# A nanobody against a dephospho-CoA kinase/protein folding accessory domain-containing protein

We start with a nanobody that rests all three binding loops on its target, a dephospho-CoA kinase/protein folding accessory domain-containing protein from Roseobacteraceae, or possibly one domain of it.

Target: MTFEIDHIGSTAVSEIQAKPVLDIALRSTEDAQIAAALVKLGYVDRGIRSGRLFIRSRDDDVRTHNLHLNHPDDLNCIDQITFRNALRSEPKLRTQFAALKQSLVRSLGDRGRGQYGDGETDFVKSVLQKHS

Starting nanobody: QVQLVETGGGLVQAGGSLRLSCAASGNISSILIMGWFRQAPGKQRELVAAISRSGYTNYADSVKGRFTISRDNTKGSVYLQMNSLKPEDTAVYYCAAIGGFFFSDGYDYWGRGTQVTVSS

Every structure and binding outcome here comes from computation, with no experiment behind it. Numbering is sequential along each chain, without an antibody scheme.

The binder's CDR3 lays Phe101 and Phe102 against the target's helices, while its Asp105 pairs with target arginines. CDR2 sits along target residues His71 to Asp79, and CDR1 reaches target Lys125. Each mutant is built on, and compared with, the best so far, our working design.

## N58A, F102N and Y107T

Binder Asn58 and Tyr107 contact target Ile48, Tyr107 also leans on Arg49, and Phe102 nestles against target Phe83, Phe97 and Val124. Replacing them is predicted to impair binding severely. No reliable pose emerges. Putting a polar amide against a hydrophobic patch is a plausible cost, though we cannot separate the mutations.

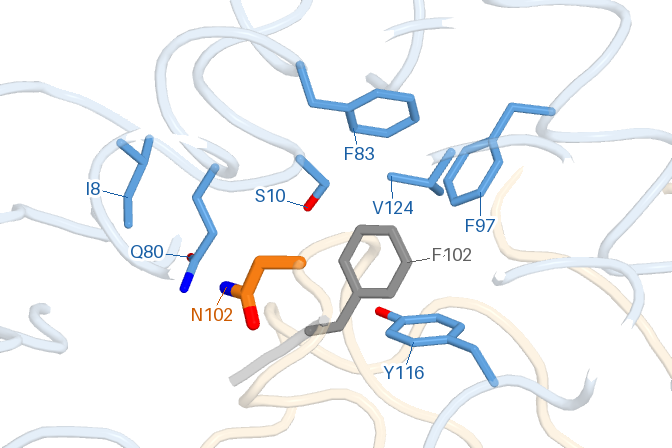
Binder F102N near target Phe83, Phe97 and Val124, with the old side chain gray, the new one orange and target residues blue. Dashes in these pictures mark polar contacts in a single prediction; only those that persist from model to model count as bonds in the text.

## Y56R, F101Y and F103Y

Binder Tyr56 hydrogen-bonds to target His71, Phe101 touches target Phe83, Val124 and Leu128, and Phe103 meets target Ile8 and His68. This mutant is predicted to diminish binding. Its placement is uncertain, so the contacts cannot tell us why.

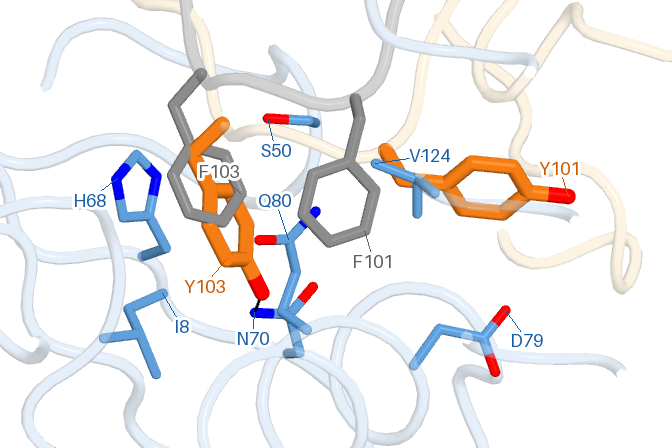
Binder F103Y and F101Y among target Ile8, His68, Gln80 and Val124.

## L32T, F103S and G106R

Binder Leu32 rests on target Asn76, Phe103 on target Ile8, Ser50, His68 and Gln80, and Gly106 grazes target Arg49. Predicted binding stays about level, and we keep the starting design. Ser103 hydrogen-bonds to His68 and Gln80, which, with new packing elsewhere, may offset the missing ring.

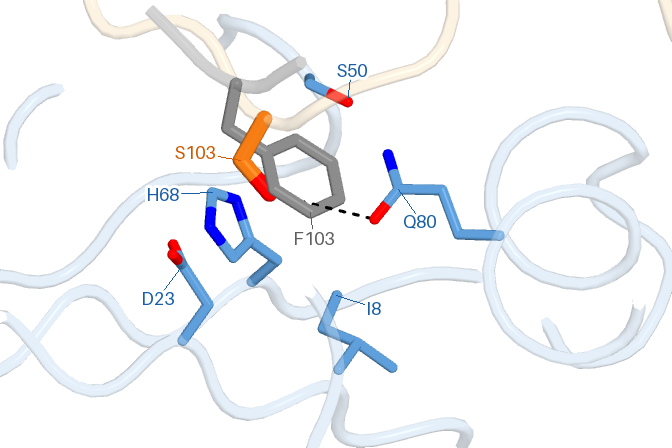
Binder F103S beside target His68 and Gln80.

## S29N, R53P and D105E

Binder Ser29 hydrogen-bonds to target Lys125, Arg53 forms a salt bridge with target Asp79, and Asp105 pairs with target Arg46 and Arg63. Together, the mutations are predicted to impair binding greatly. We get no dependable pose; proline removes a charge and may distort CDR2, while glutamate may overshoot its partners.

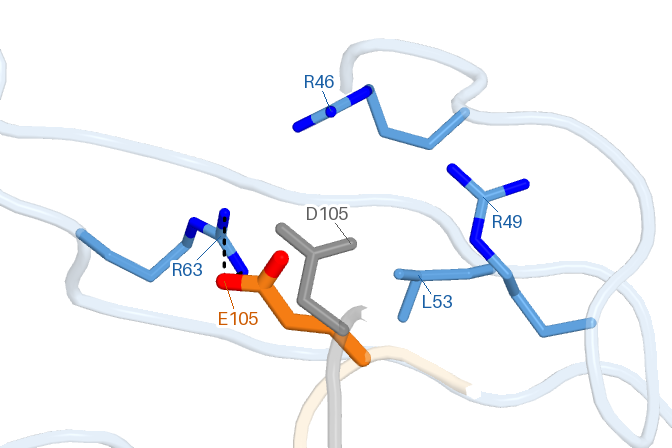
Binder D105E near target Arg46, Arg49 and Arg63.

## N27D and Y56Q

Binder Asn27 only brushes target Asp118 and Lys125, whereas Tyr56 lies against target His71 and Asp74. Changing both is predicted to diminish binding. Without a trustworthy pose, we can only suspect the lost ring or an acid placed near Asp118.

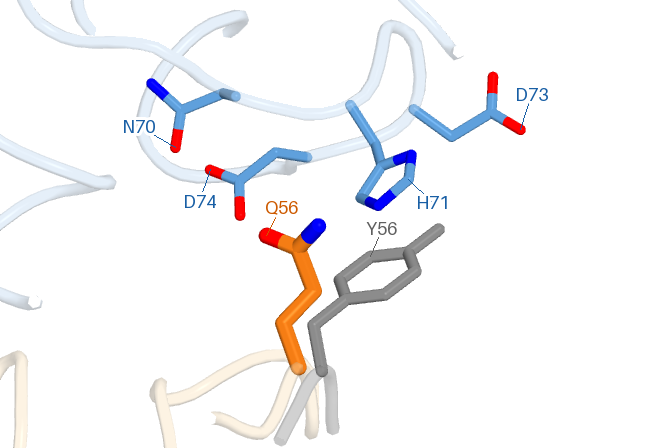
Binder Y56Q beside target His71 and Asp74.

## N27S and F103Y

Binder Asn27 lies at the rim by target Asp118, and Phe103 contacts target Ile8, Ser50, His68 and Gln80. The pair is predicted to improve binding, and both mutations enter the working design. Ser27 makes no steady contact, while Tyr103 lies against target Arg49, Leu53 and His68. Tyrosine's hydroxyl may suit this partly polar site, although its effect is not isolated. The earlier setback involving F103Y may therefore reflect its companions.

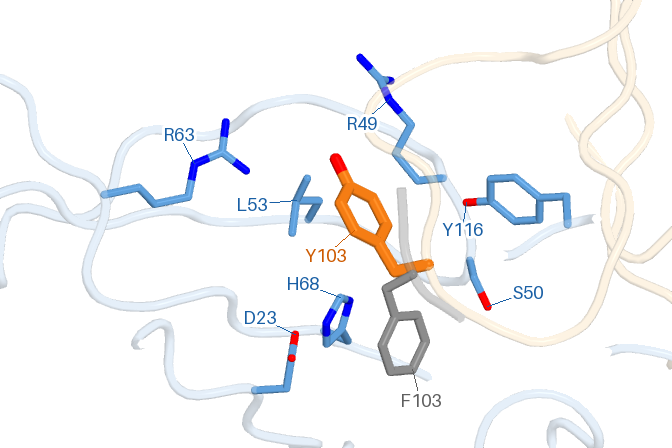
Binder F103Y among target Arg49, Leu53 and His68.

## S29D, Y56G and D105G

Binder Ser29 bonds to target Lys125, Tyr56 covers target His71, Asp73 and Asp74, and Asp105 pairs with target Arg63. This combination is predicted to diminish binding sharply. No clear pose remains, perhaps because the glycines strip away contacts and loosen two loops.

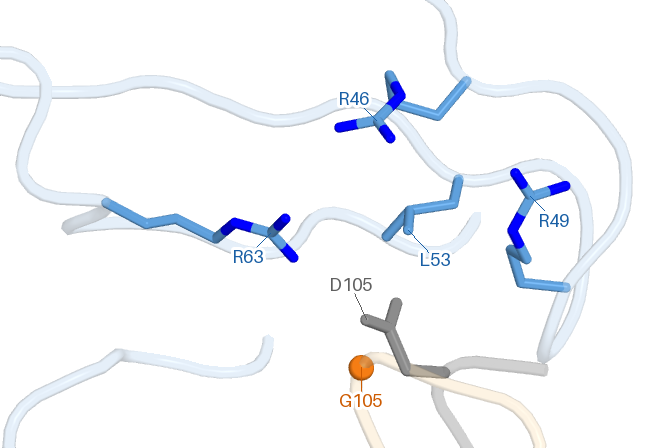
Binder D105G near target Arg49 and Arg63.

## F101M and G106D

Binder Phe101 spans target Asp79, Gln80, Phe83, Val124 and Leu128, while Gly106 skims target Arg49. We find that the mutations are predicted to impair binding heavily. Met101 keeps only Val124, Asp106 finds no steady partner, and CDR2 loses contacts too. A flexible chain probably covers these helices less well than a broad ring, though Asp106 may contribute.

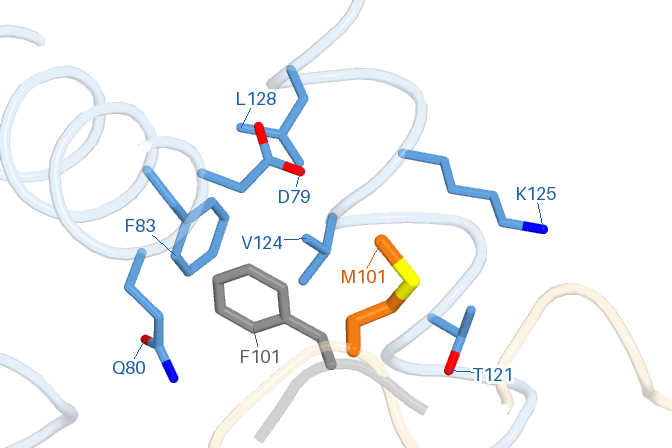
Binder F101M against target Phe83, Val124 and Leu128.

## S54Y and S104K

Binder Ser54 touches target Asp74 and bonds to the backbone of Leu75; Ser104 scarcely reaches target Arg49. These changes are predicted to impair binding. Tyr54 gains a hydrogen bond to target Asp79, and the backbone of Lys104 bonds to target Ser50. But binder Arg53 loses its salt bridge, and Ser29 and Ser52 their hydrogen bonds, which may outweigh the gains.

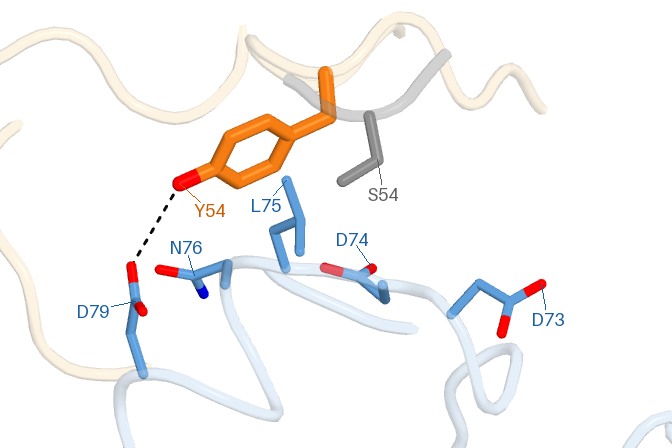
Binder S54Y beside target Leu75, Asn76 and Asp79.

## S27Y, F101N and S104Q

Binder Ser27 has no stable partner and Ser104 just brushes target Arg49, but Phe101 sits squarely on the target's helices. The mutant is predicted to diminish binding greatly. Its pose is unresolved, and lost hydrophobic packing at position 101 is the likeliest explanation.

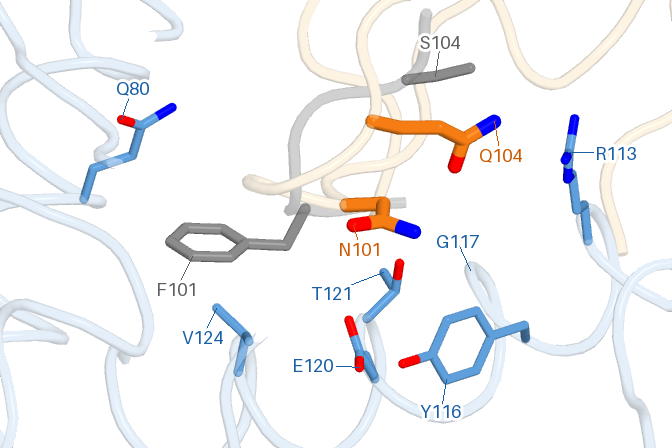
Binder F101N and S104Q with target Gln80, Tyr116 and Val124.

## S52G, R53S and S54R

In CDR2, Ser52 hydrogen-bonds to target Asp74, Arg53 engages target Asn76 and Asp79, and Ser54 bonds to the backbone of target Leu75. Rewriting this stretch is predicted to boost binding, so we carry all three mutations forward. Arg54 takes over the Asp79 salt bridge and lies along Leu75 and Asn76. Ser53 hydrogen-bonds to Asn76, which Gly52 only grazes. The charge has moved one position, where arginine can apparently supply packing as well.

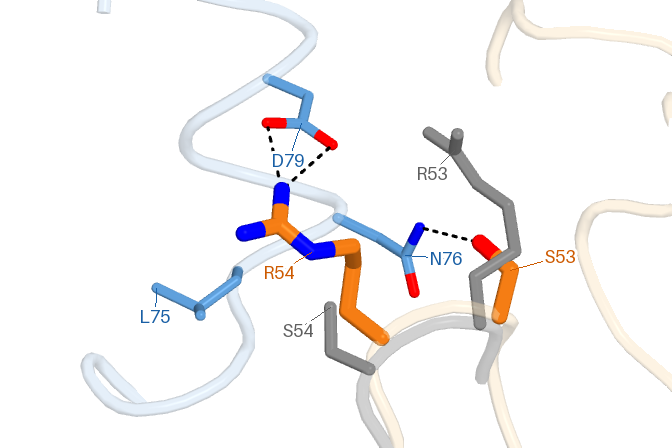
Binder S54R and R53S by target Leu75, Asn76 and Asp79, with the old binder laid onto the new pose.

## R54T and S104T

Binder Arg54 now holds target Leu75, Asn76 and Asp79, and the backbone of Ser104 bonds to target Ser50. Threonine at both positions is predicted to impair binding severely. No convincing pose appears, plausibly because threonine has neither arginine's reach nor its charge.

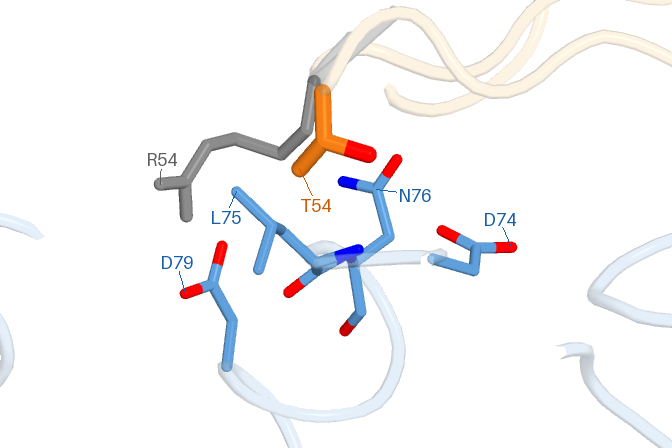
Binder R54T near target Asn76 and Asp79, with the mutant laid onto the earlier design's pose.

## L32K and G106R

Binder Leu32 leans on target Asn76, and Gly106 lightly touches target Arg49. Adding these charges is predicted to diminish binding steeply. Lys32 still meets Asn76, but binder Ser53 and Arg54 lose hydrogen bonds to it, and Arg106 approaches the like-charged target Arg113. Since G106R appeared in a neutral mutant earlier, lysine's disturbance of CDR2 may matter more than that repulsion.

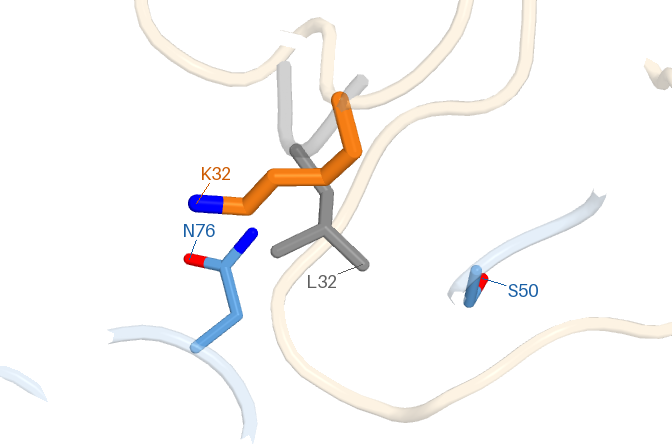
Binder L32K near target Ser50 and Asn76.

## Y56D and F101N

Binder Tyr56 covers target His71, Asp73 and Asp74, while Phe101 contacts the target patch around Phe83 and Val124. Exchanging both rings is predicted to impair binding greatly. The pose is uncertain, but packing is presumably lost, and Asp56 could be repelled by the target's aspartates.

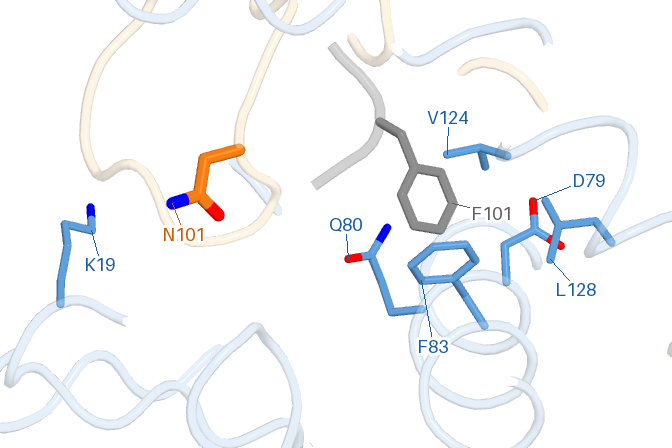
Binder F101N near target Phe83 and Val124, with the mutant laid onto the earlier design's pose.

## A50M, Y56L and Y103F

Binder Ala50 skims target Ile48, and Tyr56 rests by target His71. In the present working design, Tyr103 hydrogen-bonds to target Asn70 and the backbone of Cys77. This set is predicted to diminish binding sharply, and it yields no reliable pose. Phenylalanine lacks the hydroxyl for those bonds, but crowding by methionine or the lost ring at 56 could also matter.

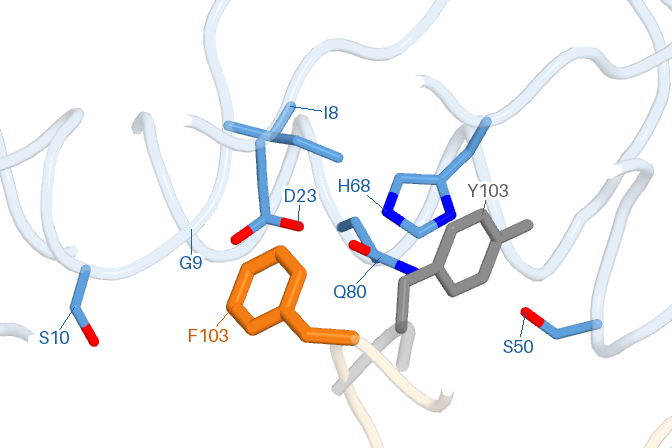
Binder Y103F among target Ile8, His68 and Gln80.

## Y103V and S104A

Binder Tyr103 fills a site lined by target Ile8, His68, Asn70 and Gln80, and Ser104 bonds through its backbone to target Ser50. Shortening both is predicted to impair binding heavily. We have no firm pose, but alanine could keep a backbone bond, so suspicion falls on valine.

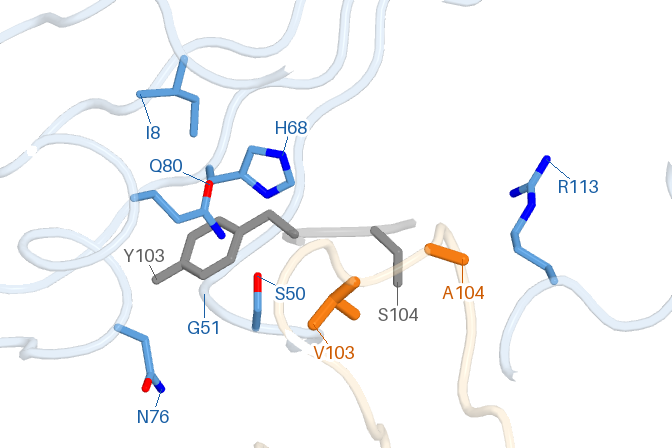
Binder Y103V and S104A near target Ser50, His68 and Gln80.

## Y103T, G106S and Y109F

Binder Tyr103 occupies that same site, while Gly106 grazes target Arg49 and Tyr109 brushes target Gly114 and Gln115. The mutations are predicted to diminish binding greatly, leaving the placement unclear. Losing tyrosine's packing and bonds seems the likely cost. Serine was tolerated here earlier, but it replaced phenylalanine in a different background.

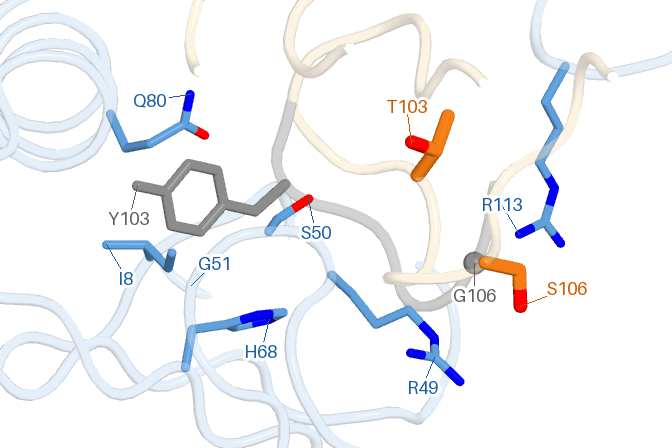
Binder Y103T and G106S near target Arg49, His68 and Gln80, with the mutant laid onto the earlier design's pose.

## G52L, D105N and Y107W

Binder Gly52 just reaches target Asn76, Asp105 pairs with target Arg63, and Tyr107 lies on target Arg49. This mutant is predicted to impair binding severely. No dependable pose guides us, although asparagine cannot form the salt bridge and the larger side chains may crowd their neighbours.

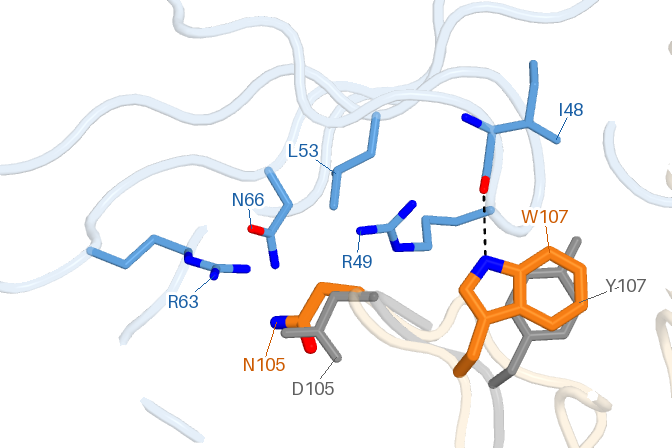
Binder D105N and Y107W near target Ile48, Arg49 and Arg63.

## The resulting design and what the target wants

The best design carries N27S, S52G, R53S, S54R and F103Y. Together they are predicted to improve binding greatly over the start, with moderate confidence in the modelled interface.

Final nanobody: QVQLVETGGGLVQAGGSLRLSCAASGSISSILIMGWFRQAPGKQRELVAAIGSRGYTNYADSVKGRFTISRDNTKGSVYLQMNSLKPEDTAVYYCAAIGGFFYSDGYDYWGRGTQVTVSS

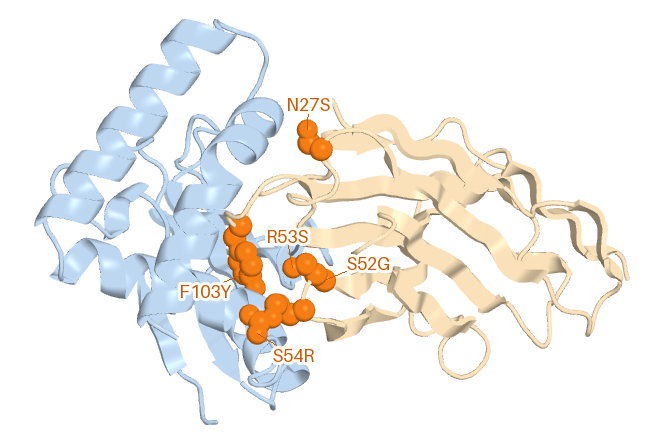
The whole final complex, with the target pale blue, the binder pale orange and side chains that differ from the start as orange spheres.

The predictions favor an aromatic CDR3. Phe101 and Phe102 cover the hydrophobic surface around target Phe83, while Tyr103 combines packing with hydrogen bonds to target Asn70 and Cys77. Nearby, they favor an acidic Asp105 facing target Arg63 and the ring of Tyr107 on target Arg49.

In CDR2, they favor small residues at 52 and 53, arginine at 54 to reach target Asp79, and tyrosine at 56 over target His71, Asp73 and Asp74. At the rim, binder Ser27 and Ser30 end up hydrogen-bonded to target Asp118.

Because every mutant combines mutations, these preferences remain inferences. With that caution, the predictions argue against giving up the rings at binder positions 56, 101 and 102, replacing Tyr103, altering Asp105, placing lysine at 32, or leaving target Asp79 without a positive partner.